The target was a DUF3227 domain-containing protein, or possibly one domain of it, from an unclassified member of Candidatus Bathyarchaeota. Its site consisted mostly of helices, with a few loop residues.

Target sequence: MFIQKSFEVGMVTQKMETFKKALIEAVDEGLLMLGENGRDVVYFRLKQSYALQKEDISGHPEIFVECLRSIFGSGAEVIERAVIKCLYSKLGIEFNAKKGFGFLEYLKEARKAFEEKAN

Starting antibody Fv: VH: QVQLVQSGAEVKKPGASVKVSCRASGYTFTDYRSHWVRQAPGQGLEWMGWSNPSNGKTNYTQKFQGRVTLTTDTSINTAYMELSRLRPDDTAVYYCAREDSSELFGYEFGPWGQGTLVTVSS VL: QSVLTQPPSASGSPGQSVTISCTGTSNFGESILYVSWYQHHPGKAPKLMIYEVDILASGVPDRFSGSKSGNTASLTVSGLQAEDEADYYCNSYAGGGRIVFGGGTKLTVL

Co-folded model of the target and the binder:
């Protein structure tokens, strides 16, 4: 069995950069449910306690989730869902809630759906 | 070709330190974290830590905190692992590995160095 | 001890299928999404087989596959061949920017 040519070569560079930008925008907009000061506290905690700059969240979404859950406990789920819905909207993909899916599972789904999207 | 070439085998006495080098070629060294993994005889793979050559940041497993130091020299594309206060049970093959640039969920390793045997005995 | 638990051994006859499990602790959560599998023949560097639970690494035959259910990831080797005899390790993200390997499974081809 041979592996067909990967579809991600050229698309990975352009589409992945577009995806990562959309994710950062969705994080910023989703965090605004906390108000500007609340959002800035989250970014401060990421930088101080997790050594993660806002611009680098897209490379380490698991650290972003850890930080949110450390601050808000179970309340982090509300923020996570807001970010995910915003991301899906920015990417032009349909959001459908799925049993057992957390933030990172929706993020993986969104990446797949966006990579398969023709435009 | 993308490759990692490690320094040669070392024999050390208990209480000494060892510094293993890992020279990278075929890729932009500062774009990828370097990881260190060891395997003692008859044991499994044990993750030790990573270093990020772009900003000098490191992360170590708690077991090695205080004994391991991971550094990089970007002028020669080389990562270093130094382990101090060596004990006989630090005898192992030490591997460096590049964190693959799998885009969003990148915690896979490749390529790996060839391994460096460090023997700690009286 | 290890956050990822693997059986110490597995075996099968040529042509059969073998499944190796990798089970995280109860708080493993979405770290399961980061599970990768490595094949390790003595004297060689480990080789990536599967990443992100179920994505086949480049150059790996498709008789290797990955899956997950709950806190358990699984590596399945179908059409077992003699060269598949090796140690197999899972690894994953373990919180705090850290990584963990499972204890390893020695696969024997009978």
């Amino acid at each position: 069995m041979f592996i067909q040519k990967s579809f991600e070569v050229g698309m990975v560079t352009q589409k992945m950069e577009t995806f990562k930008k959309a994710l950062i925008e969705a994080v910023d907009e989703g965090l605004l449910m906390l108000g500007e000061n609340g959002r800035d506290v989250v970014y401060f905690r990421l930088k101080q306690s997790y050594a993660l700059q806002k611009e680098d969240i897209s490379g380490h979404p698991e650290i972003f989730v850890e930080c949110l859950r450390s601050i808000f406990g179970s309340g982090a789920e509300v923020i996570e869902r807001a970010v995910i819905k915003c991301l899906y909207s920015k990417l032009g993909i349909e959001f459908n809630a799925k049993k057992g899916f957390g933030f990172l599972e929706y993020l993986k789904e969104a990446r797949k759906a966006f990579e398969e999207k023709a435009n | 070709q993308v490759q990692l070439v490690q320094s040669g085998a070392e024999v050390k006495k208990p209480g000494a330190s060892v510094k293993v080098s890992c020279r990278a070629s075929g890729y932009t060294f500062t774009d990828y974290r370097s990881h260190w993994v060891r395997q003692a005889p008859g044991q499994g793979l044990e993750w030790m830590g990573w270093s990020n050559p772009s900003n000098g940041k490191t992360n170590y497993t708690q077991k090695f905190q205080g004994r391991v130091t991971l550094t990089t020299d970007t002028s020669i594309n080389t990562a270093y692992m130094e382990l101090s206060r060596l004990r006989p049970d630090d005898t192992a093959v030490y591997y460096c590995a590049r964190e693959d640039s799998s885009e969003l969920f990148g915690y896979e390793f490749g390529p790996w160095g060839q391994g460096t045997l460090v023997t700690v005995s009286s | 001890q290890s956050v990822l638990t693997q059986p110490p051994s597995a075996s099968g006859s040529p042509g059969q299928s073998v499944t190796i499990s990798c089970t995280g602790t109860s708080n493993f959560g979405e770290s399961i999404l980061y599970v990768s599998w490595y094949q390790h023949h003595p004297g060689k560097a480990p080789k990536l087989m599967i990443y992100e639970v179920d994505i086949l690494a480049s150059g790996v035959p498709d008789r290797f596959s990955g899956s997950k259910s709950g806190n358990t990831a699984s590596l399945t080797v179908s059409g077992l061949q003699a060269e598949d005899e090796a140690d197999y390790y899972c690894n994953s993200y373990a919180g705090g920017g850290r990584i963990v390997f499972g204890g390893g499974t020695k696969l024997t081809v009978l």

Residues are numbered sequentially along each chain. All structures and binding effects were computed rather than measured, and could be mistaken. The starting design served as the first lead.

The first variant combined heavy-chain Y107→E with light-chain L33→M and G96→Q. The tyrosine had hydrogen-bonded to target E62, the leucine had rested on target L104 and E105, and the glycine backbone had bonded to target E66. When these replacements went into the binder, predicted affinity fell sharply. No reliable pose emerged. An acid beside target E62 may have been repelled, but no replacement was tested alone.

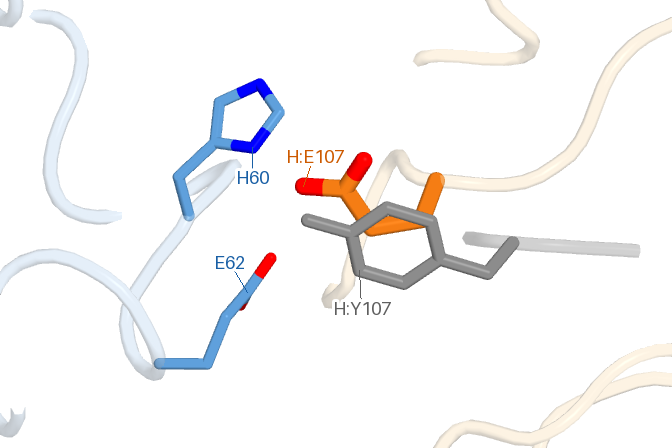
Heavy-chain Y107→E near target H60 and E62, with the old side chain gray, the new one orange and target residues blue. The close-ups each come from a single predicted structure, whose polar contacts are dashed; a bond that most other predictions lack is treated as absent in the text.

The next variant carried heavy-chain R33→Y and E103→Q with light-chain E30→L. R33 had lain against target H60, and E103 had grazed target K20 and R111. E30, in CDR-L1, had formed a salt bridge with target R69 and hydrogen bonds to the target backbone from G102 to E105. Applied together, the replacements were predicted to be highly detrimental to binding. The binder could not be placed with confidence, leaving the cause open.

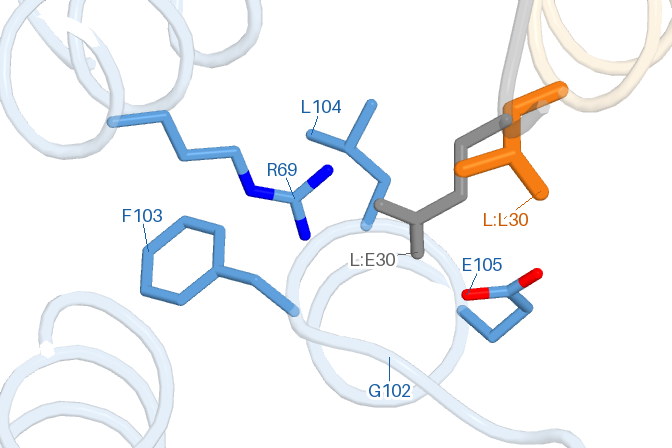
Light-chain E30→L with target R69 and G102 through E105.

Light-chain E30→L was then tried alone, removing the same salt bridge and backbone bonds. With this leucine, the complex was expected to be far less stable. Again the pose was uncertain. A bulky hydrocarbon probably suited this polar spot poorly, and could by itself have explained the previous result.

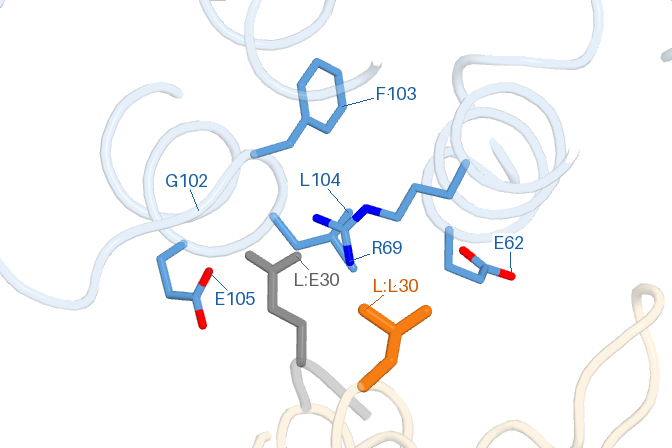
Light-chain E30→L amid target E62, R69 and G102 through E105.

Light-chain I32→S changed a CDR-L1 residue that had no consistent target contact. When serine was put in, predicted affinity rose greatly, and this variant became the current lead. The serine only brushed target E105, while light-chain D54 gained a salt bridge with target K108. A small polar residue may have let the light chain settle better against this charged helix.

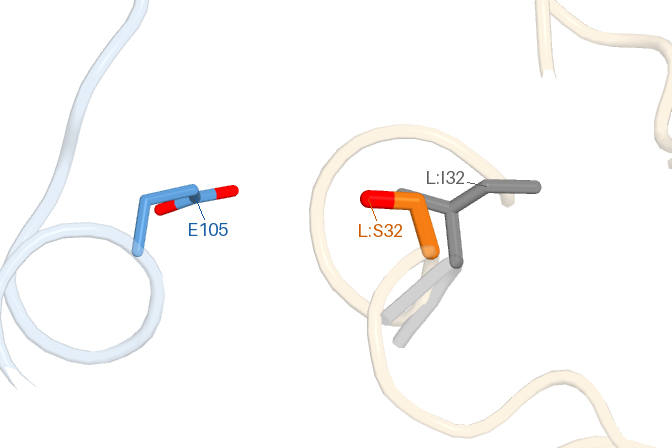
Light-chain I32→S beside target E105.

Heavy-chain R98→Y, L104→N and F105→E came together in CDR-H3. R98 had made no regular contact, but the leucine had touched target F19, L107 and R111, and the phenylalanine target P61, L104, L107, K108 and R111. The set was predicted to be severely detrimental to binding. No dependable pose was found. Polar side chains presumably matched this largely hydrophobic patch badly, though R98→Y might also have disturbed the loop.

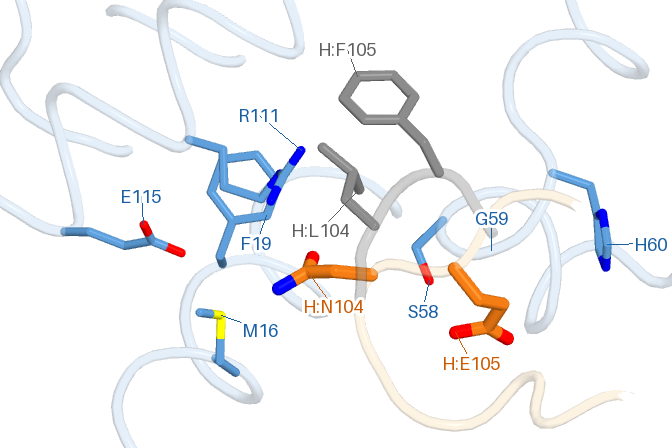
Heavy-chain L104→N and F105→E with target M16, F19, S58 through H60, R111 and E115.

Light-chain I55→R altered a CDR-L2 residue just within reach of target R111. With the arginine, the complex was expected to be about as stable as before, and the current lead stayed. A salt bridge formed with target E115, but the new positive charge also pressed against target R111, which lost contact with heavy-chain F105. These effects may have cancelled.

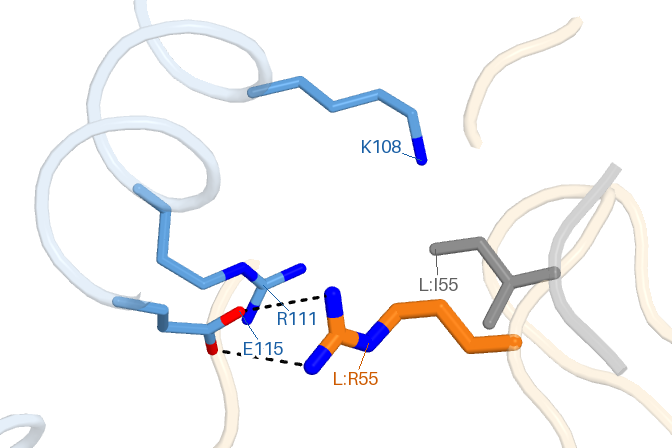
Light-chain I55→R among target K108, R111 and E115.

Heavy-chain K57→N shortened a CDR-H2 side chain that had leaned on target A51. When asparagine went in, predicted affinity rose, making this the current lead. It touched A51 only lightly, and light-chain L33 lost contact with target E105. The contacts did not explain the gain, although a short neutral residue may have fitted the target loop more easily.

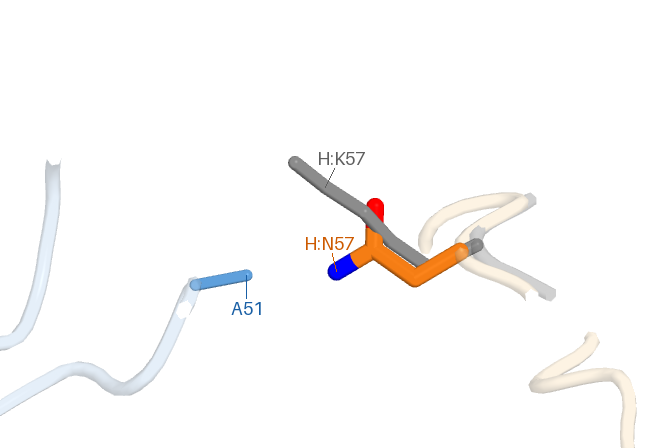
Heavy-chain K57→N next to target A51.

Another variant joined heavy-chain R33→F and E103→A with light-chain E30→G. In the current lead, R33 had skimmed target H60, E103 had skimmed target K20 and G59, and E30 had paired with target R69. Applied to this binder, the combination was predicted to be beneficial, and it was carried forward.

The pose shifted. Heavy-chain F33 lay against target L52, D56 and H60, the heavy-chain A103 backbone bonded to target K20, and light-chain G30 scarcely reached target R69. Heavy-chain W50 and N57 engaged target A51, and heavy-chain N52 bonded to target D56, while heavy-chain F105 left target L107, K108 and R111. Closer contact around the target loop may have helped, but no single replacement could be credited. The acid at light-chain 30 was evidently dispensable in this setting.

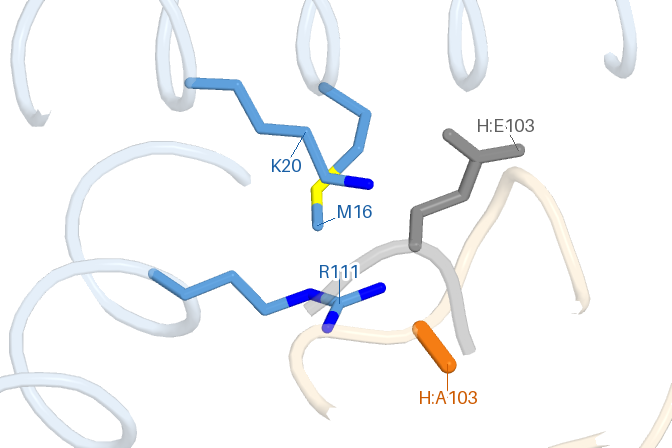
Heavy-chain E103→A with target M16, K20 and R111.

Heavy-chain W50→L removed the CDR-H2 ring resting on target A51. With leucine there, the complex was expected to be less stable. The leucine made no lasting contact, and heavy-chain F33, N57 and G106 lost their interactions with target H60, A51 and G59, respectively. New contacts from heavy-chain F105 and Y107 did not compensate. The broad ring probably helped position its neighbors.

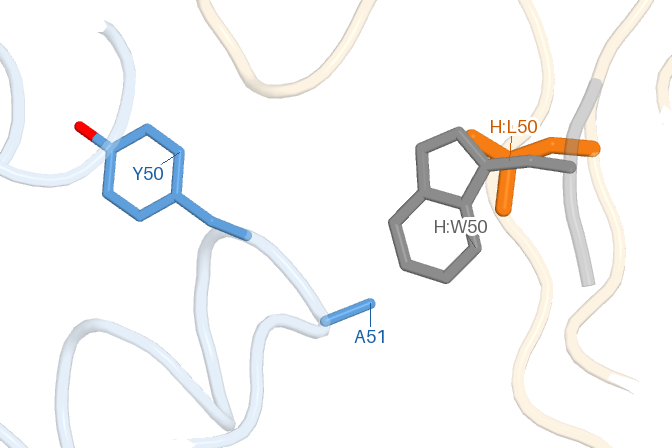
Heavy-chain W50→L near target Y50 and A51.

Heavy-chain L104→I reshaped the side chain touching target M16, F19, L107 and R111. When isoleucine was introduced, predicted affinity held, and the current lead was retained. It reached M16 and L107, and heavy-chain Y107 gained contact with target E62. Hydrophobic character seemed to matter more here than exact branching.

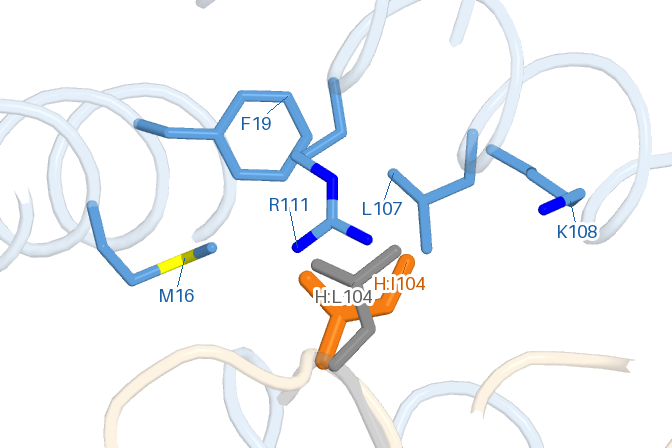
Heavy-chain L104→I with target M16, F19, L107, K108 and R111.

Heavy-chain A103→Y enlarged a residue whose backbone had bonded to target K20. The replacement was predicted to be roughly neutral for binding and was not kept. That bond survived, although heavy-chain S102 lost its backbone bond to target R111. The position apparently worked through its main chain, so the ring added little.

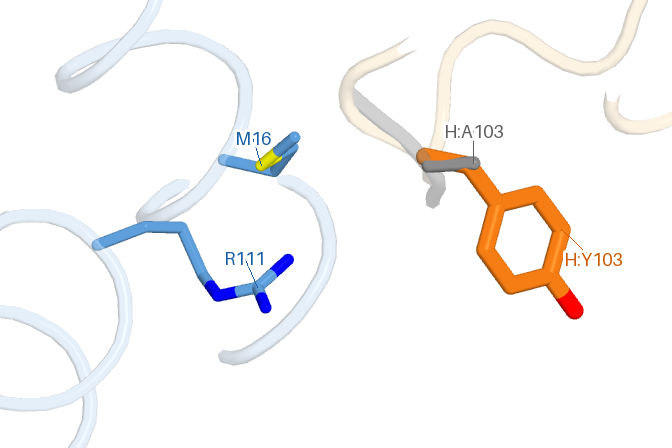
Heavy-chain A103→Y near target M16 and R111.

Light-chain S31→E changed a residue at the fringe of target V65, R69 and L104. With the glutamate, the complex was expected to be about equally stable, leaving the current lead in place. It formed a salt bridge with target R69 and bonded to the backbone of target F103 and L104, while light-chain K68 paired with target E105. Repulsion from nearby target E80 and E105 may have offset these gains.

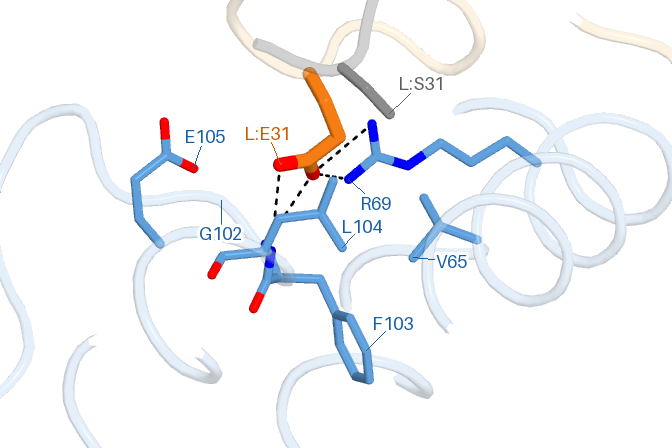
Light-chain S31→E amid target V65, R69 and G102 through E105.

Heavy-chain N57→K was next combined with light-chain F28→N and S32→I. N57 had bonded to the target A51 backbone, F28 had lain against target E66, and S32 had bonded to target E105. When all three went in, predicted affinity dropped steeply. The lysine reached target K47, Q48 and A51, but neither new light-chain residue made regular contact. Heavy-chain W50 and G106 lost their holds on target A51 and G59. Undoing two earlier gains was the likely cause, though the individual shares were unknown.

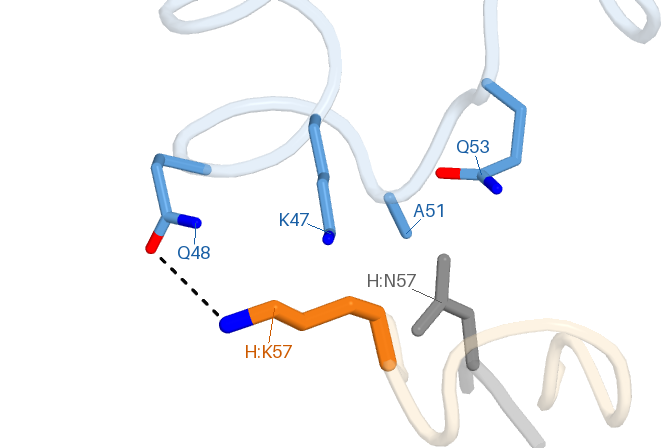
Heavy-chain N57→K with target K47, Q48, A51 and Q53.

Heavy-chain Y107→P replaced a CDR-H3 residue that by then only grazed target E62. Applied to this binder, it was predicted to be detrimental. Proline made no consistent contact, heavy-chain S102 lost its bond to target R111, and light-chain Y93 parted from target E66. The tyrosine may have supported neighboring loops, or proline may have distorted the backbone.

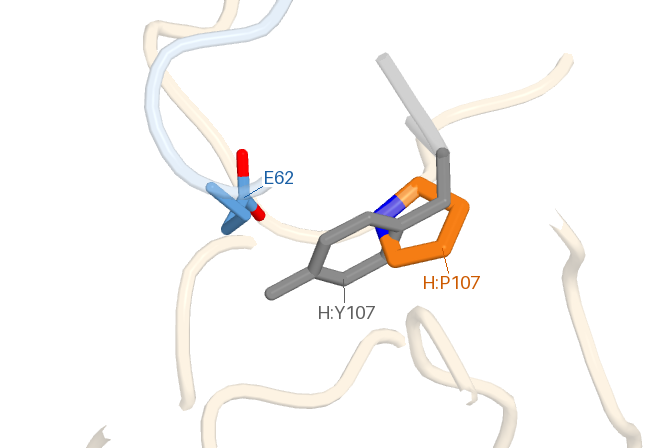
Heavy-chain Y107→P beside target E62.

Light-chain F28→D removed the ring lying against target E66. With aspartate there, the complex was expected to be about as stable as before, and the current lead stood. The aspartate stayed clear of the target, while heavy-chain L104 and Y107 gained contacts with target K108 and E62, respectively. The ring therefore seemed to contribute little.

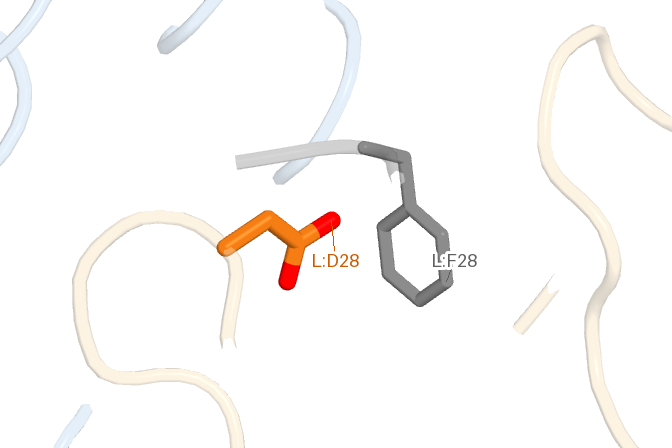
Light-chain F28→D, with the old binder laid onto the new pose and no target residue close enough to draw.

The best design overall carried heavy-chain R33→F, K57→N and E103→A with light-chain E30→G and I32→S. It was predicted to bind far better than the start, with a confidently modelled interface.

Final sequence: VH: QVQLVQSGAEVKKPGASVKVSCRASGYTFTDYFSHWVRQAPGQGLEWMGWSNPSNGNTNYTQKFQGRVTLTTDTSINTAYMELSRLRPDDTAVYYCAREDSSALFGYEFGPWGQGTLVTVSS VL: QSVLTQPPSASGSPGQSVTISCTGTSNFGGSSLYVSWYQHHPGKAPKLMIYEVDILASGVPDRFSGSKSGNTASLTVSGLQAEDEADYYCNSYAGGGRIVFGGGTKLTVL

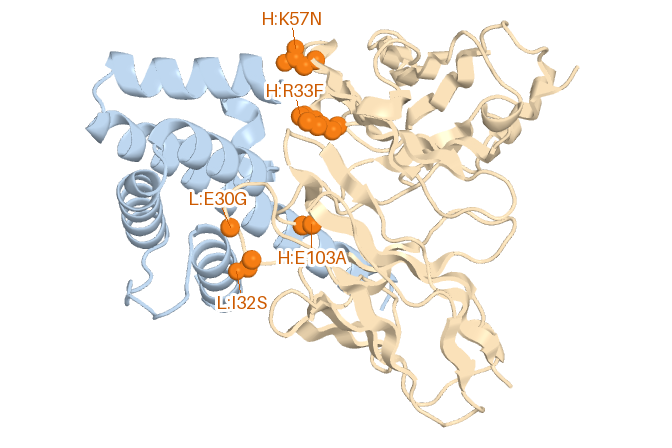
The final complex, with the target pale blue, the binder pale orange and side chains differing from the start as orange spheres.

The predictions favored a hydrophobic center in CDR-H3: leucine or isoleucine at heavy-chain 104 against target M16 and L107, beside heavy-chain F105 against target P61 and L104. Heavy-chain 103 and 106 supplied backbone bonds, and 107 fared best as tyrosine. Around target A51 to H60, the preferred arrangement was aromatic rings at heavy-chain 33 and 50 with asparagines at 52 and 57, although F33 was never tested alone.

On the light chain, the models favored a small polar residue at 32 near target E105, and retained acids at 52 and 54 for target K108 and R111, with Y93 against target E66. They argued against leucine at light-chain 30, isoleucine at light-chain 32, leucine at heavy-chain 50, lysine at heavy-chain 57, proline at heavy-chain 107 and, less certainly, polar residues in the hydrophobic center. Extra salt bridges brought no predicted gain where the new charge also lay near a like charge.